Student: The target is a hydrogenase maturation protease from the Parcubacteria group. Its site is a helical stretch with neighboring loops, faced by a 71-residue minibinder.

Target: MKIIIYIFGNPLIEEDNTPLKLMPELKNKFPNINFIEIDPNENLKPNNKKLIIIDTAVDIDKVILIDDIETLETNNSFSMHDMDLAFNLKLLYKIGKLEKIKIFAIPPNIKKEEALEQLTTLISNNI

Starting binder: SDLDEIEDFFLRAIRRVREEFGDDYDDEEYVEEFMRFFREFRRKSGGSGPSPEEFYLMIRDFERYLRERRQ

Computed backbone of the complex, before any changes:
């Protein structure tokens, strides 16, 4: 019954660990959402053909929502794990296992409190 | 786009294998096996994402892997 949001990050890379650092506050703010840390190398399992993800992305200056799977490639450096995530999501879409995405993309150099504020606003408005 | 072409190439490869060997795999099962195959490559190479050219080579290597296991 709970909504699941997968959180990507590498705790060993400062620019790629902001989503993981926000996880405790996100759990406190949204106790009805199940936030699950996931390794970018793990197989993604859509729930009812939907995936909701929080990840770090380059070449953005604020937290944004990406929900158009057809445009993932045109955002050339959308993730710190770039081609792997885009390839995986688009392939799941092509084979009919994924229909809807919501990716909350966090800039790598944003201050933690600013990211939290922007992210909680976007989650509240789109979940 | 480059990803669309790569993915079409992948899907053609697995569908050739399925047709030739009569596999009972659906497309998702091949995708899961490819992602495991791909993770092993990434772990050995230090985690860098592949270029488009490297994707094509990995898909060809994956097709060979599939065929060898099926004889």
């Amino acid at each position: 019954m709970k909504i699941i949001i997968y959180i990507f990050g590498n705790p060993l890379i400062e620019e790629d660990n902001t989503p993981l650092k926000l996880m405790p506050e996100l759990k406190n703010k949204f106790p009805n959402i199940n936030f699950i840390e996931i390794d970018p190398n793990e197989n993604l399992k859509p729930n009812n053909k939907k995936l909701i993800i929080i990840d770090t992305a380059v070449d953005i200056d604020k937290v944004i929502l990406i929900d158009d799977i057809e445009t993932l490639e045109t955002n050339n450096s959308f993730s710190m794990h770039d081609m792997d995530l885009a390839f995986n999501l688009k392939l799941l879409y092509k084979i009919g296992k994924l229909e809807k995405i919501k990716i909350f993309a966090i800039p790598p150099n944003i201050k933690k409190e600013e990211a939290l504020e922007q992210l909680t606003t976007l989650i509240s408005n789109n979940i | 786009s480059d990803l669309d072409e790569i993915e079409d190439f992948f899907l053609r490869a697995i569908r050739r294998v399925r047709e030739e060997f009569g596999d009972d795999y659906d497309d998702e099962e091949y995708v899961e096996e490819f992602m495991r195959f791909f993770r092993e490559f990434r772990r050995k190479s230090g985690g860098s994402g592949p270029s488009p050219e490297e994707f094509y080579l990995m898909i060809r290597d994956f097709e060979r892997y599939l065929r060898e296991r099926r004889q």

Tutor: All the structures and binding outcomes we discuss are computed, not measured.

Student: What does F10N/V31W do to the binder?

Tutor: Computed binding goes down sharply. Both original side chains rest against target L91, and the variant has no reliable pose. Polarity at 10 or bulk at 31 may spoil that hydrophobic fit. The starting binder remains the current lead.

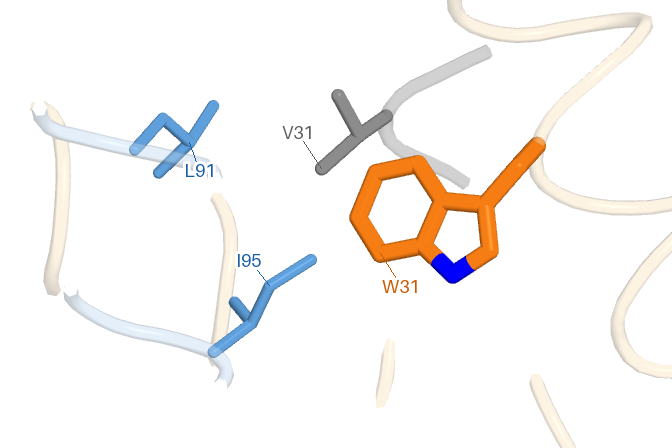
V31W, overlaid on the earlier pose near target L91 and I95, with the old side chain gray, the new orange and target residues blue. These views use one predicted model apiece and draw its polar contacts as dashes; some don't hold up in repeat predictions, and the text doesn't count them.

Student: And R36D/P50S?

Tutor: It is predicted to stabilize the complex and becomes the current lead. Either residue at 36 only grazes target N43. In a binder loop, S50 hydrogen-bonds to target D84, which proline merely brushes. The new hydroxyl plausibly helps, though neither change is tested alone.

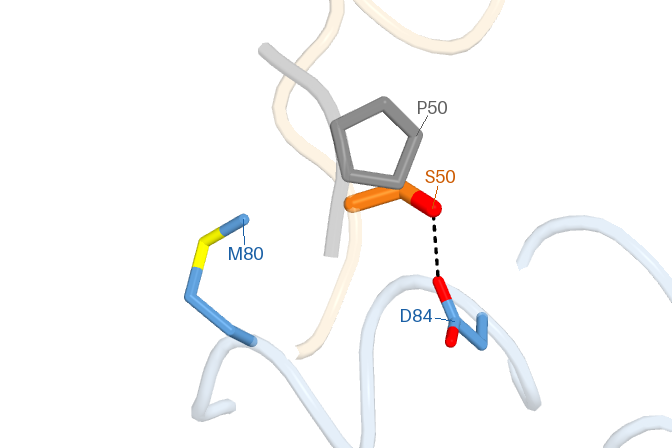
P50S beside target M80 and D84.

Student: What about adding E28D/M35L?

Tutor: Computed binding goes down. Binder D28 keeps the salt bridge to target K97. Binder M35 reaches target N43, F87 and N88, whereas leucine retains only N88, so the longer, flexible methionine may fit better.

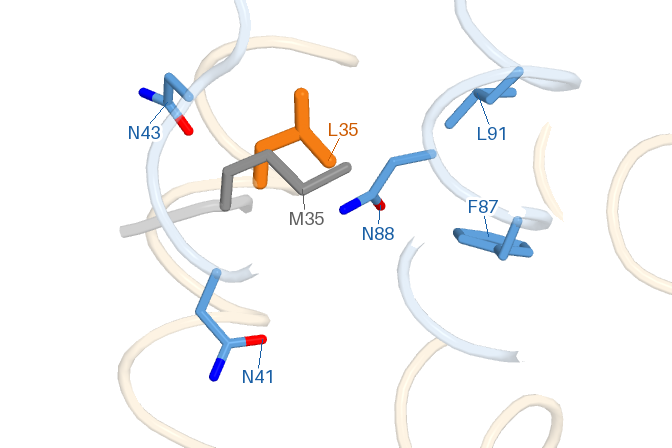
M35L among target N43, F87 and N88.

Student: How does E28M/R42S fare?

Tutor: Computed binding holds about level, so the current lead stays. The salt bridges to target K97 and D84 disappear, while binder M28 lies against target L92, I95 and K97. Added hydrophobic contact may offset the lost charge pairs.

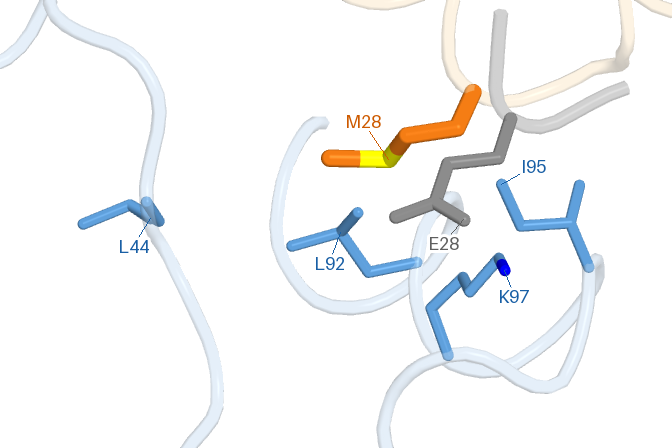
E28M near target L92, I95 and K97.

Student: And L3Y/R39Y?

Tutor: This design is predicted to destabilize the complex greatly, leaving no dependable pose. Binder L3 nestles among target E73, M83, A86, F87 and K90, while binder R39 hardly reaches the target. Tyrosine may be too large at 3, though either change could be responsible.

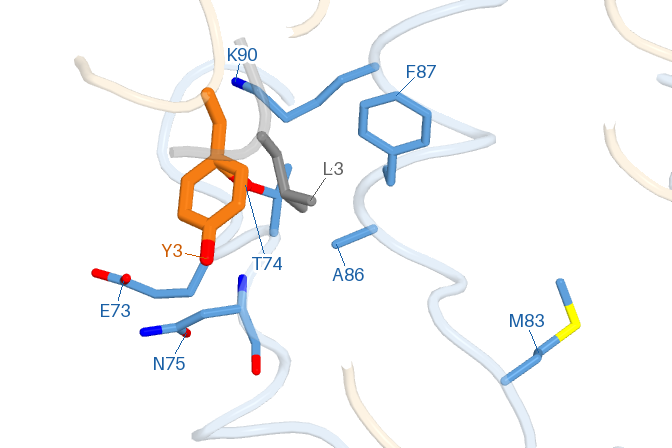
L3Y amid target E73, M83, A86, F87 and K90.

Student: What happens with V31I alone?

Tutor: Computed binding goes down. Both side chains meet target L91 and I95, but binder D2 and L3 lose their backbone hydrogen bonds to target E73. Perhaps the extra methyl group nudges the binder out of position.

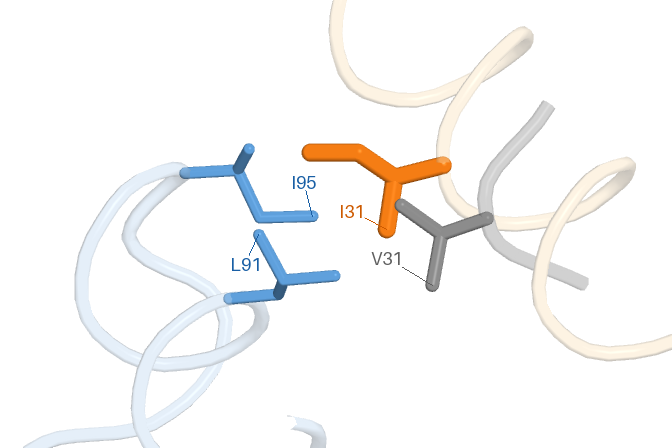
V31I beside target L91 and I95.

Student: How about R39I/F55L?

Tutor: Computed binding goes far down, and the binder cannot be placed with confidence. In the current lead, R39 only skims target N41 and E42, while F55, on the third helix, covers target M83 and F87. Losing that ring is a plausible cause, but it is not isolated.

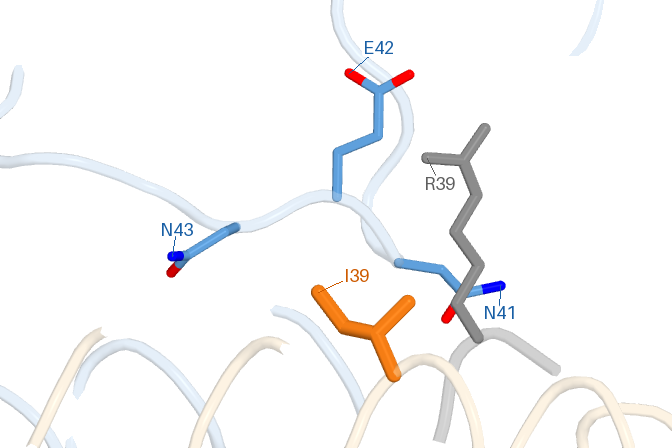
R39I near target N41, E42 and N43.

Student: What does M35R/R42F give?

Tutor: It is predicted to destabilize the complex. Binder R35 hydrogen-bonds to the target backbone at P40 and E42 but leaves target F87, and binder F42 cannot replace the salt bridge to target D84. The pose also shifts, so the new bonds apparently fail to cover the losses.

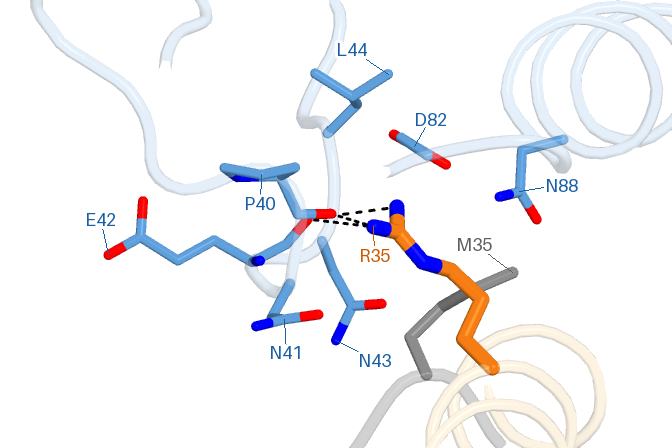
M35R with target P40, E42, N43 and N88.

Student: And M35L/S48D?

Tutor: Computed binding goes down. Leucine again gives up target N43 and F87, while binder position 48, previously without a lasting contact, just brushes target H81. Both designs containing M35L fall behind, which casts suspicion on it.

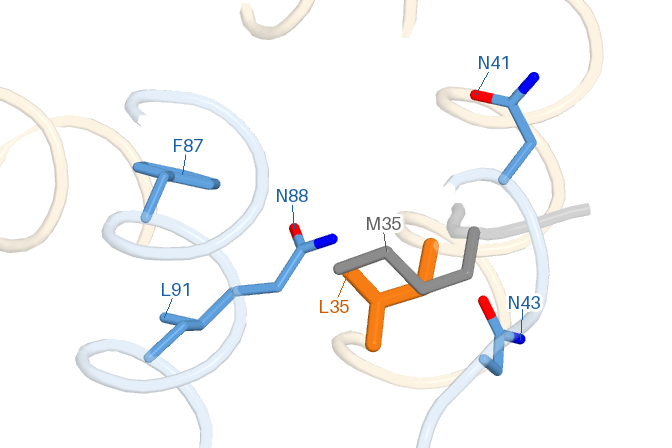
M35L near target N43, F87 and N88.

Student: What about L3F/D27I?

Tutor: The pair is predicted to destabilize the complex severely, and no trustworthy pose emerges. In the current lead, D27 leans on target I95 and L3 fills the space by target M83, A86 and F87. As with tyrosine, a ring at 3 may not fit, though another change again accompanies it.

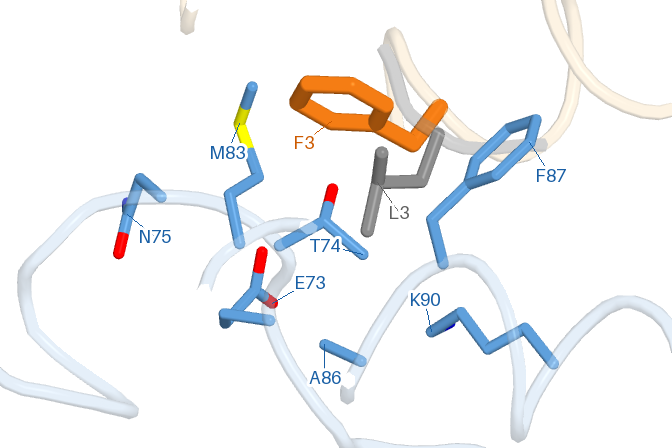
L3F among target M83, A86, F87 and K90.

Student: How does D4I/D36Y do?

Tutor: Computed binding goes down steeply. Binder D4 forms salt bridges with target K90 and K94, which isoleucine cannot do, and binder S1 and D2 lose hydrogen bonds to target E73. Position 36 stays at the fringe of target N43, so the lost charge at 4 is the likelier cause.

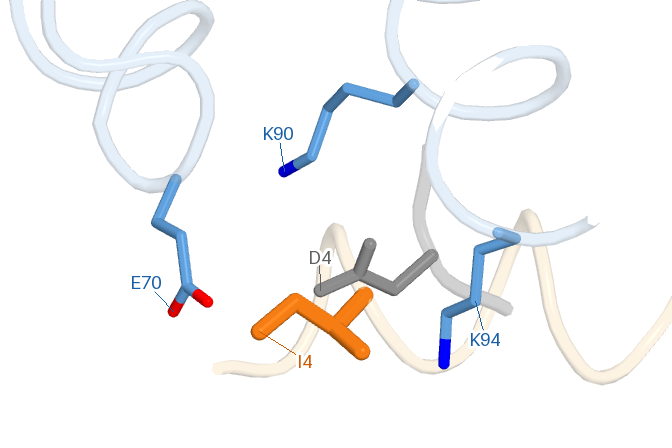
D4I beside target K90 and K94.

Student: And F38L?

Tutor: Computed binding goes up, making this the current lead. Binder F38 presses on target N41 and D84, while leucine scarcely reaches D84. Nearby, binder D36 gains a hydrogen bond to target N43, and binder R39 gains one to the backbone of target P40. Although some other contacts disappear, the smaller side chain may let the second helix settle against this target loop.

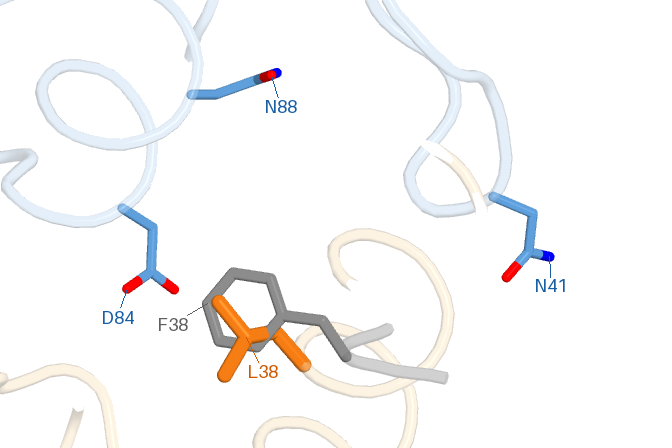
F38L near target N41, D84 and N88.

Student: What comes of adding I6V/E7A?

Tutor: The design is predicted to stabilize the complex, and both changes carry forward. Binder V6 keeps isoleucine's contact with target F87. Binder E7 lies along target F87, K90, L91 and K94, with a salt bridge to K94, whereas alanine simply touches K94. Those losses do not explain the gain, though binder D4 now also rests against that lysine and binder E28 against target I95.

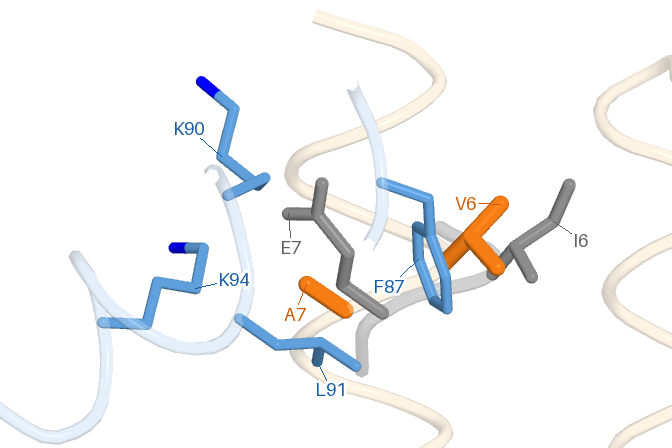
I6V/E7A with target F87, K90, L91 and K94.

Student: How about E32S/F34Y?

Tutor: Computed binding goes down. Binder position 32 trades a salt bridge with target K45 for hydrogen bonds to target N43, and either ring at 34 meets target F87. The cost could be the lost charge pair or a hydroxyl in hydrophobic surroundings.

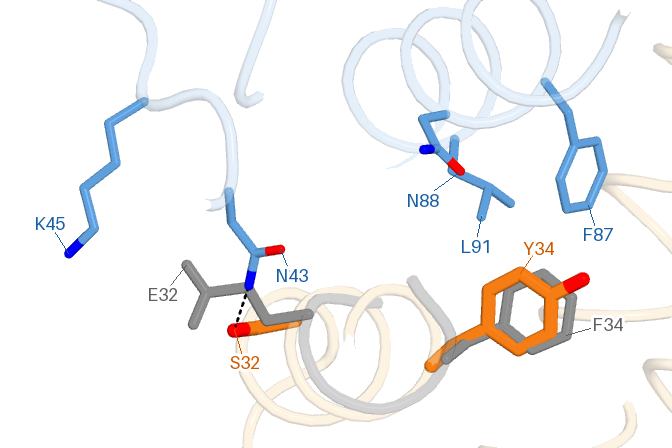
E32S/F34Y near target N43, K45 and F87.

Student: And F34L/R39L?

Tutor: It is predicted to destabilize the complex strongly. Binder L34 loses the ring's contact with target F87 and only skims target L91 and I95. Binder L39 still touches target N41 but lacks arginine's hydrogen bonds to target P40 and N43.

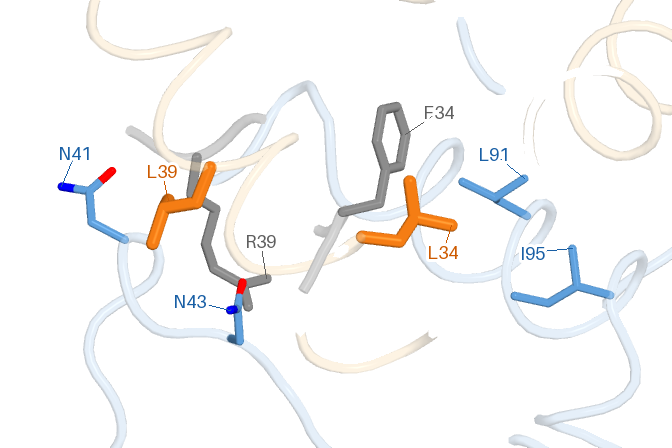
F34L/R39L, with the old binder overlaid on the new pose, near target N41, N43, L91 and I95.

Student: What does R39L do by itself?

Tutor: Computed binding goes down, though less than with the pair. Leucine keeps no stable target contact in place of arginine's hydrogen bonds. This suggests that R39 now matters and that F34L adds its own penalty.

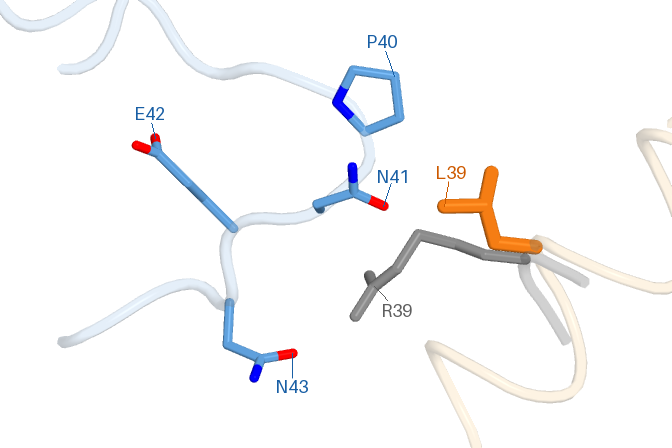
R39L beside target P40, N41, E42 and N43.

Student: Which design comes out best overall?

Tutor: The one carrying I6V/E7A/R36D/F38L/P50S, with computed binding far above the start.

Its sequence: SDLDEVADFFLRAIRRVREEFGDDYDDEEYVEEFMDFLREFRRKSGGSGSSPEEFYLMIRDFERYLRERRQ

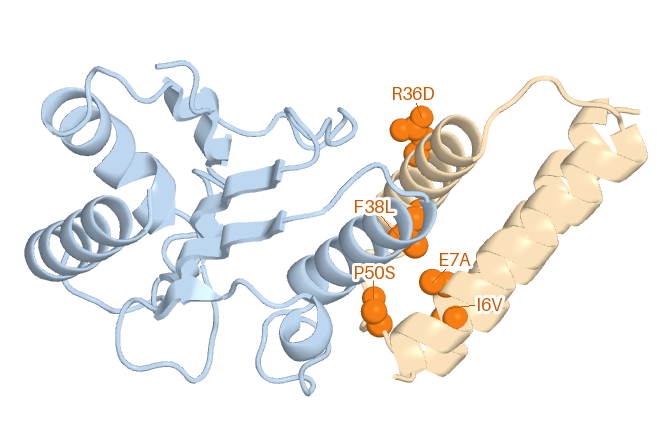
The final complex, with the target pale blue, the binder pale orange and side chains that differ from the start as orange spheres.

Student: So what does this target want from a binder?

Tutor: The predictions favor closely sized hydrophobic side chains over target M83, F87, L91 and I95. On the binder, that means leucine at 3, valine at 31 and phenylalanines at 10, 34 and 55, with flexible M35 beside target N88. Most of these preferences are inferred from paired changes.

Around that patch, they favor complementary polar groups: acidic binder D4 for target K90 and K94, binder E32 for target K45, a hydroxyl at binder 50 for target D84, and binder D36 and R39 hydrogen-bonding to the target loop from P40 to N43.

They also favor smaller side chains at binder 38 and, together, at 6 and 7. They argue against rings at 3, extra bulk at 31, leucine at 34 or 35, and hydrophobic replacements for D4 or R39.